Mutating a nanobody against a cupin domain protein

Our target was a Cupin 2 domain-containing protein from Alteromonadales, and the sequence used may cover just one domain of it. The site combined strands with neighboring loops, and it offered a mixture of charged, polar and aromatic side chains.

Target sequence: MKVNNLFNPLPTLGDDEHFQTLLKNENVHIERIVSLGHSTADGQWYDQVQDEWVVLLTGAATLAFAEGKTVDMKAGDHIHLPAGCKHKVASTTEKEHSVWLAVHFPPST

Starting nanobody: QVQLQESGGGLVQPGGSLRLSCAASGSTSGIIYMGWYRQPPGKQREWVATIFDDGDTFYADSVKGRFAISRDNAKNTVYLQMNDLKPEDTAVYYCNADRGGLESWGQGTQVTVSS

Residues are numbered sequentially along each chain, without an antibody numbering scheme. Every structure and outcome here was computed, so the verdicts describe predicted interface quality and were never checked by experiment.

At the start, the binder's CDR2 surrounded target K24 with F52, D54, D56 and F58, while its Y33, in CDR1, lay against target H29. In CDR3, L102 met target Y46 and E103 met target Q48. The framework took part too, with W47 and K64 at target E26, and Y37 and W105 at target V49. Each mutant was made from the current lead, the best design up to that point, and compared with it.

1. The first mutant combined Y33F, Y59K and L102F, and it ranked better than the start. Binder residue 33 still lay against target H29, and residue 59 still only grazed target E26. In CDR3, leucine had reached only target Y46, whereas phenylalanine spread across T40, Q44, W45 and Y46. Hydrogen bonds also appeared from the binder's G101 backbone to target Q48, and from its E103 to the backbone of target V49. The broader ring was a tempting explanation, but the mutations came together. All were carried forward.

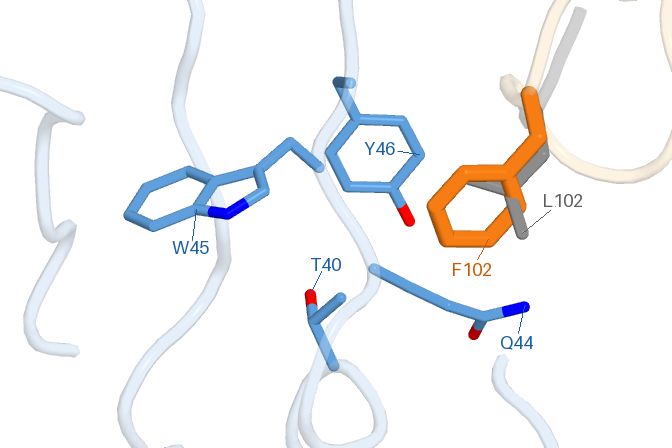
L102F is shown beside target T40, Q44, W45 and Y46, with the old side chain gray, the new one orange and target residues blue. These views use one predicted model apiece and draw its polar contacts as dashes; the text counts only contacts that most of the models share.

2. F33M, G101N and F102G together ranked far worse, and the binder could no longer be placed reliably. The mutations removed the rings that had covered target H29 and the Y46 loop. They also added a side chain at binder G101, whose backbone had bonded to target Q48. Lost packing or altered loop geometry could have been responsible.

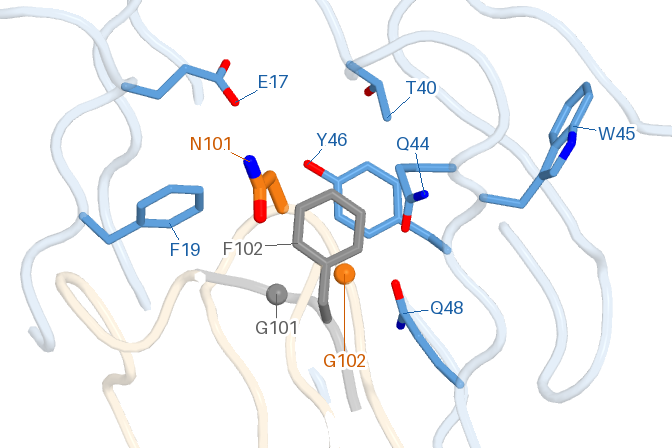
F102G and G101N are shown near target F19, Q44, W45, Y46 and Q48.

3. The combination of I32V, F58E and F102M was predicted to be severely damaging. No dependable pose emerged, so we had only the old contacts to reason from. Binder I32 had rested on target F19, F102 on the Y46 loop, and F58 along target K24, N25 and E26. A glutamate at 58 may have both sacrificed packing and repelled E26.

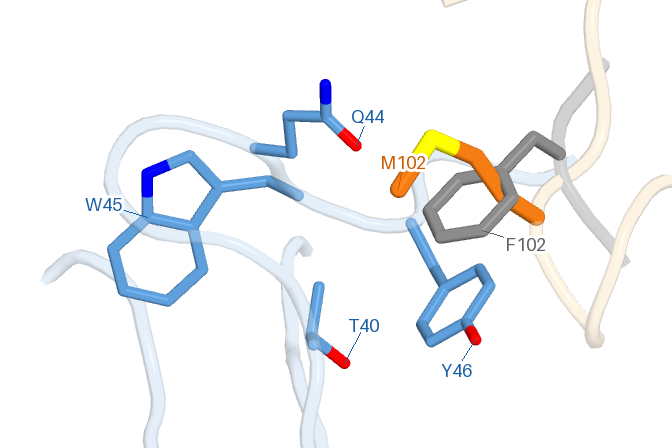
F102M is shown with target T40, Q44, W45 and Y46.

4. With F52E, F58H and G100N, the mutant was far inferior by the score, and its placement was uncertain. Binder G100 had only skimmed target F19 and Y46, but both CDR2 phenylalanines had pressed against target K24. Lysine has a long hydrocarbon stem beneath its charge, and more polar replacements probably covered that stem less well.

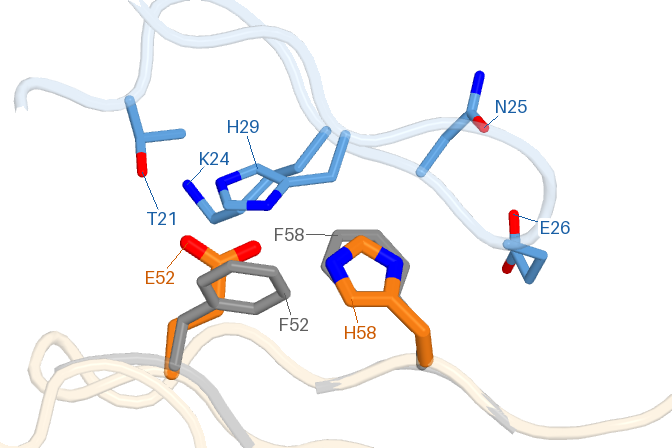
F58H and F52E are laid onto the earlier design's pose, near target K24, N25, E26 and H29.

5. I32V, G100R and F102L were predicted to be tolerated, ranking about level with the current lead. The new CDR3 arginine formed a salt bridge with target D16 and leaned on target F19. Meanwhile, the shorter valine left F19 and only brushed target T21 and H29, and the leucine retained just target Y46. Gains and losses may have cancelled, and the current lead stayed.

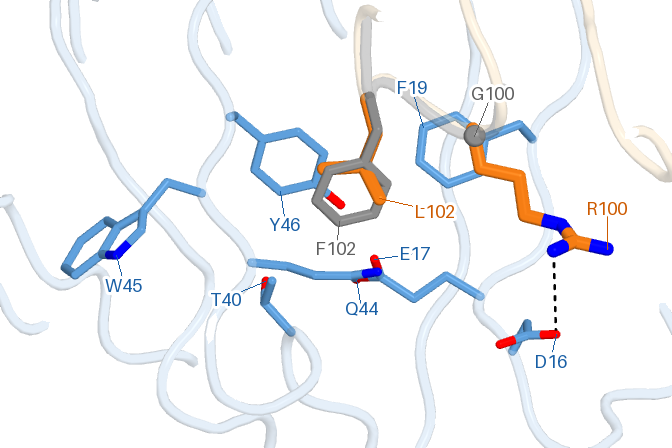
F102L and G100R are shown with target D16, F19, W45 and Y46.

6. Next came D56E, G100K and F102Y, which were predicted to diminish binding sharply. Binder D56 had paired with target K24, G100 had sat near target F19, and F102 had covered the Y46 loop. A longer acid and an added hydroxyl looked conservative, yet with no trustworthy pose, the contacts could not tell us whether they or the lysine caused the drop.

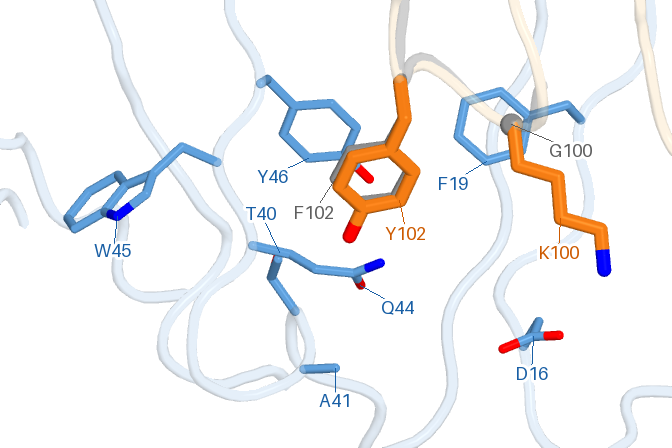
F102Y and G100K are laid onto the earlier design's pose, near target D16, F19, W45 and Y46.

7. The mutant carrying F33W, D56E and F58W ranked far worse and found no convincing position on the target. Each mutation enlarged a side chain already in contact, at target H29 for binder residue 33 and around target K24 for 56 and 58. Crowding was a plausible cause.

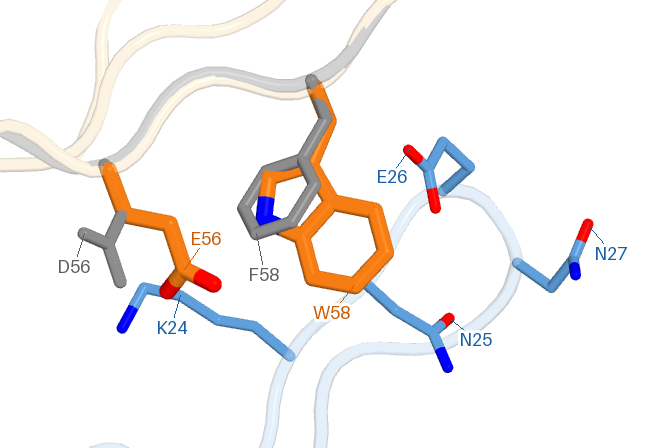
F58W and D56E are laid onto the earlier design's pose, beside target K24, N25, E26 and N27.

8. F58T, on its own, was predicted to be highly damaging. The CDR2 ring had stretched along target K24, N25 and E26, whereas threonine scarcely reached K24. Binder W47 and T50 picked up contacts there, but Y37 lost target V49, F52 lost target H29, and D54 lost its salt bridge to K24. This suggested that the ring helped to seat the whole interface.

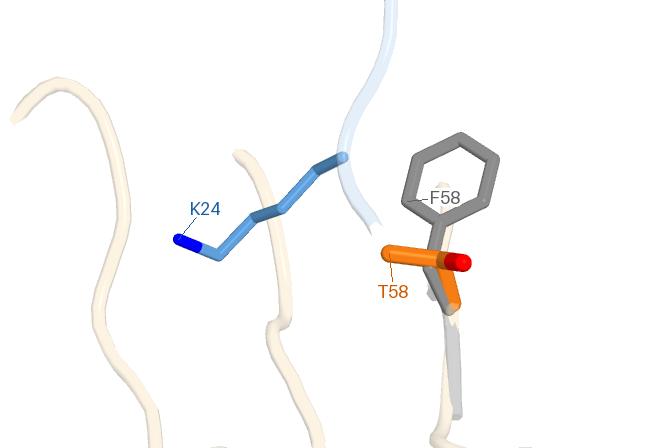
F58T is shown beside target K24, with the old binder laid onto the new pose.

9. F33E, F52W and G100N gave a mutant far inferior by the score, with no reliably modelled arrangement. Binder F33 and F52 had both lain against target H29. Making one an acid and enlarging the other may have spoiled that fit, although the CDR3 mutation could also have contributed.

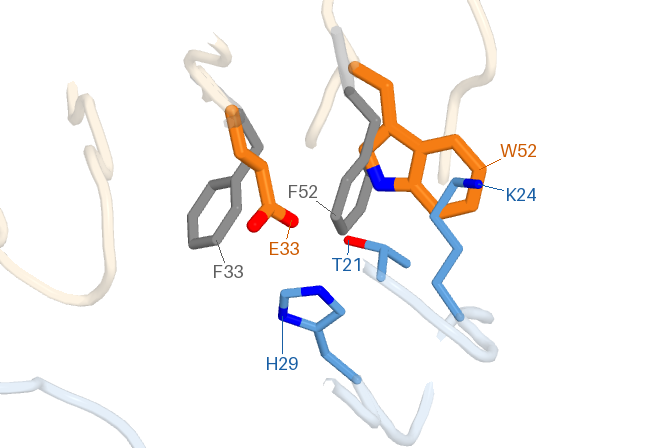
F52W and F33E are laid onto the earlier design's pose, near target T21, K24 and H29.

10. Introducing F52G, D54N and G101D was predicted to diminish binding greatly, and it left the pose unresolved. Target K24 was deprived of both an aromatic neighbor and a charged partner. In CDR3, aspartate replaced the glycine that had bonded to target Q48, perhaps restricting a backbone that needed its freedom.

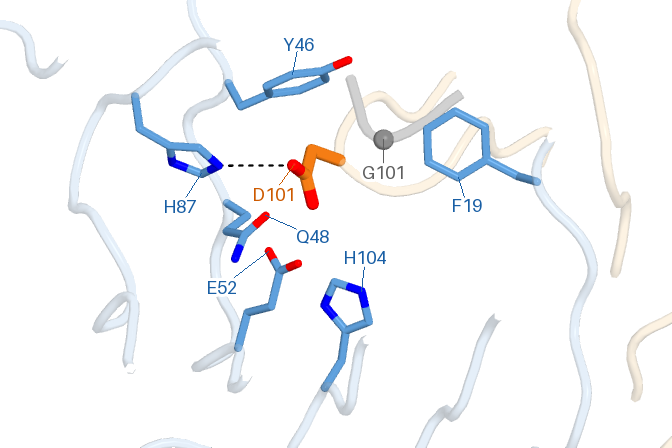
G101D is shown among target F19, Y46, Q48, E52, H87 and H104.

11. The single mutation D98N ranked better and joined the current lead. Neither residue at this CDR3 position made a lasting contact with the target, so the contacts did not explain the gain. One possibility was that removing a negative charge suited a site with several acidic residues.

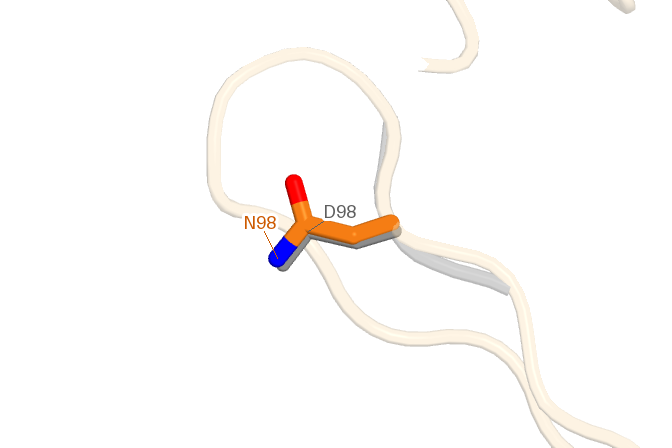
D98N is shown with no target residue close enough to be drawn.

12. D54N, G101D and F102L were predicted to be very damaging, and no pose could be trusted. The set neutralized a salt-bridge partner of target K24, replaced the glycine at target Q48 and removed the ring at target Y46. D54N and G101D had now appeared together in two large losses, so we could not separate their effects.

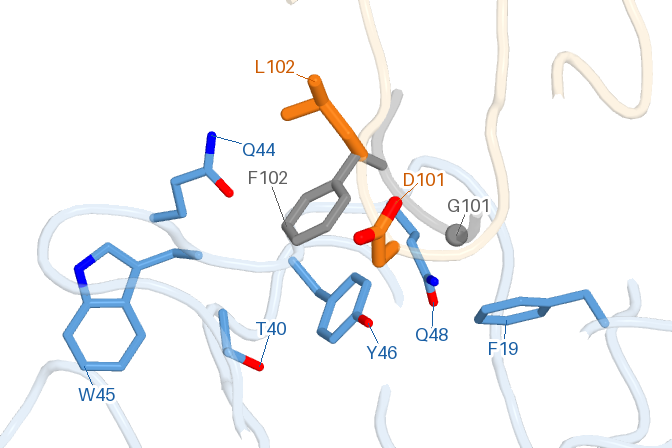
F102L and G101D are laid onto the earlier design's pose, near target F19, W45, Y46 and Q48.

13. With F33Y, K59Y and N98R, the mutant was superior by the score and became the current lead. The two tyrosines restored the starting residues, with contacts at target H29 and E26 unchanged. Arginine 98, long and positively charged, formed a salt bridge to target E31, where asparagine had held nothing steadily. That bridge was the likeliest source of the gain, though it was not isolated. The gain came even as binder E103 lost its hold on target Q48 and V49.

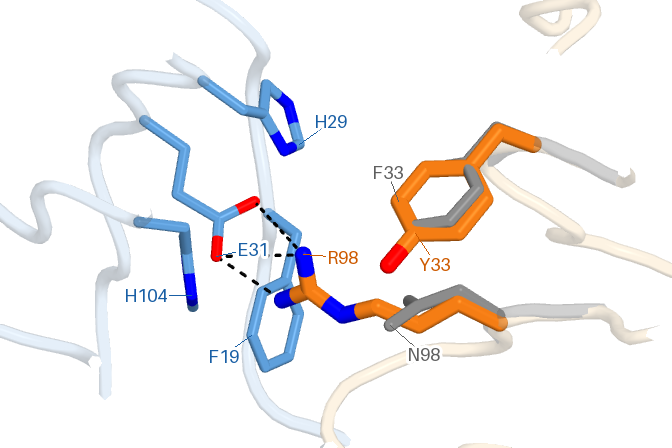
N98R and F33Y are shown with target F19, H29, E31 and H104.

14. D56G alone ranked worse. The CDR2 aspartate had both rested against target K24 and paired with its charge, while glycine hardly reached it. The binder's nearby D54 apparently could not make up the difference.

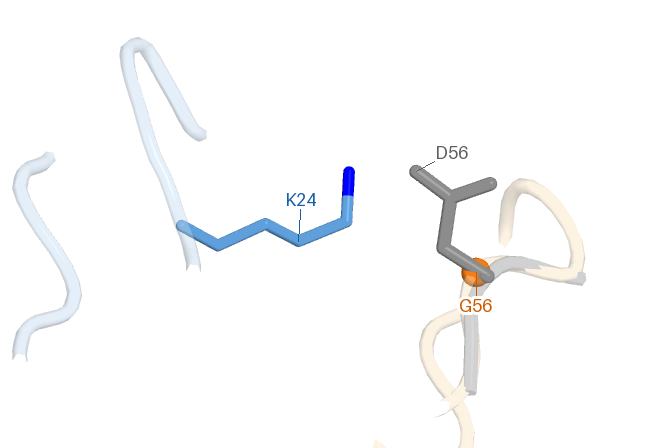
D56G is shown beside target K24.

15. I32S, F52V and G101Q were predicted to diminish binding substantially, and the binder shifted on the target. Serine 32 barely reached target F19, valine 52 sat on target T21 instead of K24 and H29, and glutamine 101 bonded to target Q44 and lay against Y46. Binder Y37 left target V49 for K24, while D54 lost its salt bridge and D56 its packing. The new contacts seemed a poor exchange for the original seating.

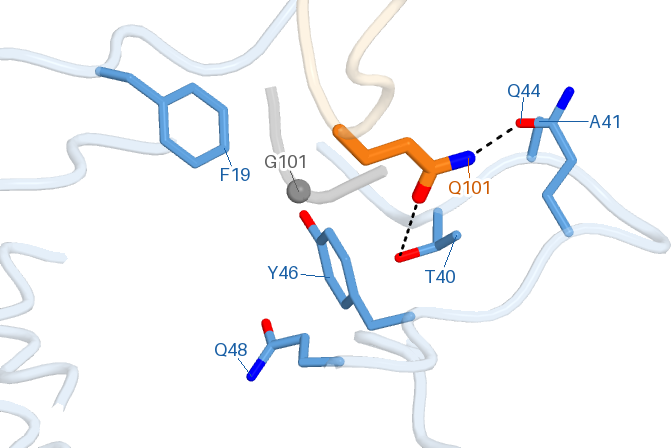
G101Q is shown with target F19, Q44, Y46 and Q48.

16. The mutant with I32T, G100R and E103N ranked far worse. Arginine 100 again reached target D16 and F19, but threonine 32 gave up F19, and asparagine 103 only skirted target D47 and Q48. Losing isoleucine's hydrophobic contact may have mattered. Binder E103 had been only loosely engaged, so its part was unclear.

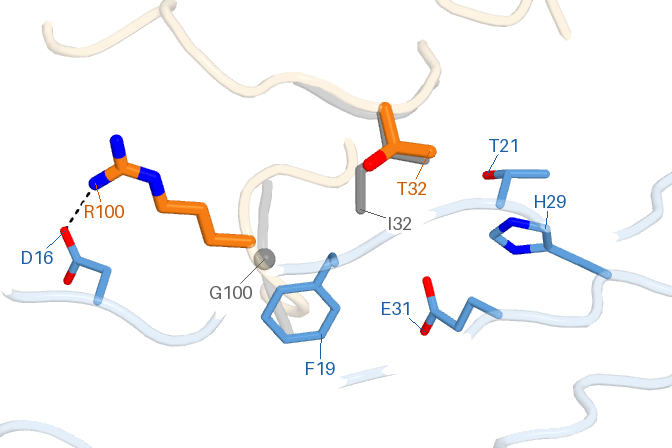
I32T and G100R are shown with target D16, F19, T21, H29 and E31.

17. R98D, G100R and E103N proved far inferior by the score. CDR3 gained the salt bridge to target D16 but lost the one to target E31, and residue 103 stayed peripheral. This fitted a preference for arginine over an acid at 98, although the other two mutations had also been present in the preceding loss.

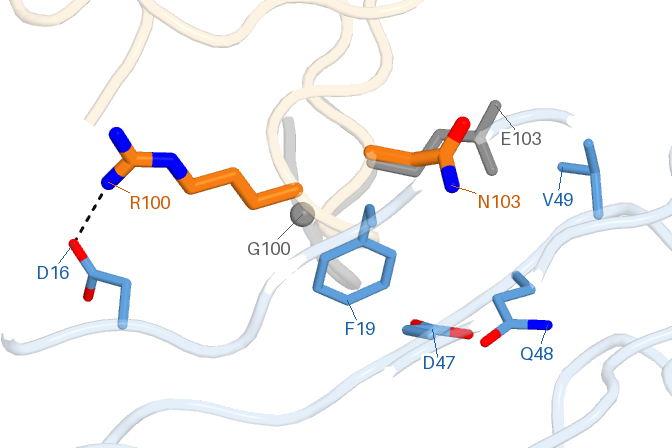
G100R and E103N are shown with target D16, F19, D47, Q48 and V49.

18. F102L by itself was predicted to be tolerated, ranking about the same, and the current lead kept its phenylalanine. Leucine held on to target Y46 while giving up T40, Q44 and W45. Hydrophobic contact with Y46 therefore seemed sufficient here, which cautioned us against crediting the first mutant's gain to the ring alone.

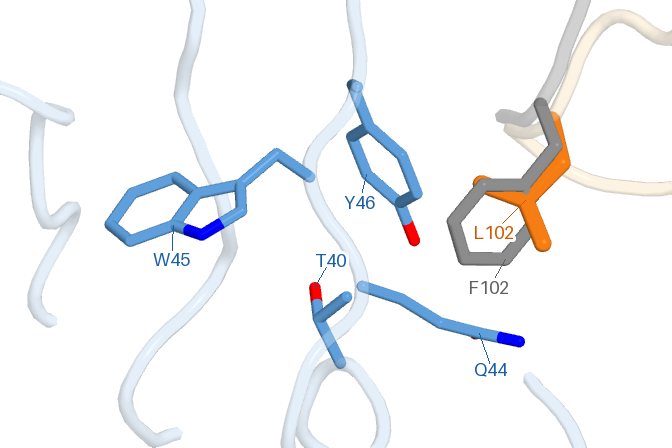
F102L is shown against target T40, Q44, W45 and Y46.

19. F58Y, G100R and F102L together ranked far worse. Tyrosine 58 kept the old packing and added a hydrogen bond to the backbone of target K24, arginine 100 paired with target D16, and leucine 102 kept target Y46. However, binder I32 lost target F19, and this time the arginine did not cover it. Since F102L alone had been tolerated, suspicion fell on the other two mutations or the combination.

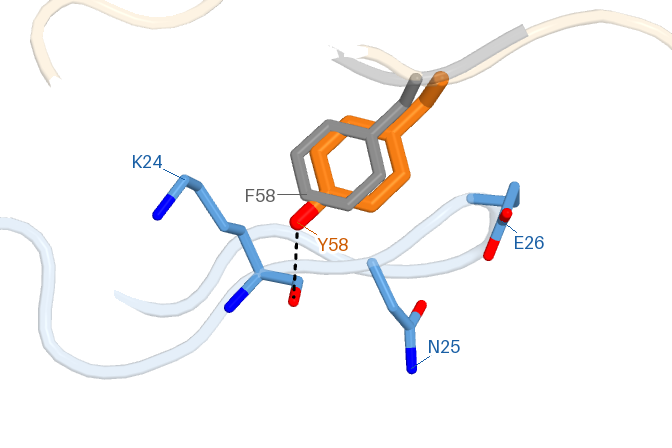
F58Y is shown beside target K24, N25 and E26.

The best design overall was mutant 13. It ranked far better than the start and had a confidently predicted interface, yet it differed only by D98R and L102F, both in CDR3.

Final nanobody: QVQLQESGGGLVQPGGSLRLSCAASGSTSGIIYMGWYRQPPGKQREWVATIFDDGDTFYADSVKGRFAISRDNAKNTVYLQMNDLKPEDTAVYYCNARRGGFESWGQGTQVTVSS

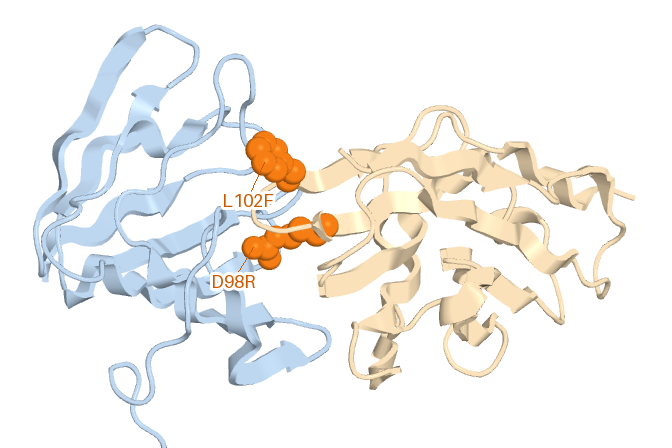
The final complex is shown with the target pale blue, the binder pale orange, and the side chains changed by D98R and L102F as orange spheres.

So what did this target want from a binder? The predictions favored a CDR2 that enclosed target K24 with the rings of F52 and F58 and the acids D54 and D56, with the most direct evidence for F58 and D56. In CDR1, they favored isoleucine at 32 against target F19 and tyrosine or phenylalanine at 33 against target H29. In CDR3, they favored arginine at 98 facing target E31, glycine at 101 beside target Q48, and phenylalanine or leucine at 102 on target Y46. Framework contacts with target E26 and V49 completed the interface.

The predictions argued against shrinking binder residue 58, removing the acid at 56 or keeping an acid at 98. With less certainty, because those mutations came in groups, they also argued against replacing F52 or G101, or enlarging the residues around target K24. Extra polar contacts were no guarantee of a predicted gain: binder R100 reached target D16 every time it was tried, and no mutant carrying it ranked better.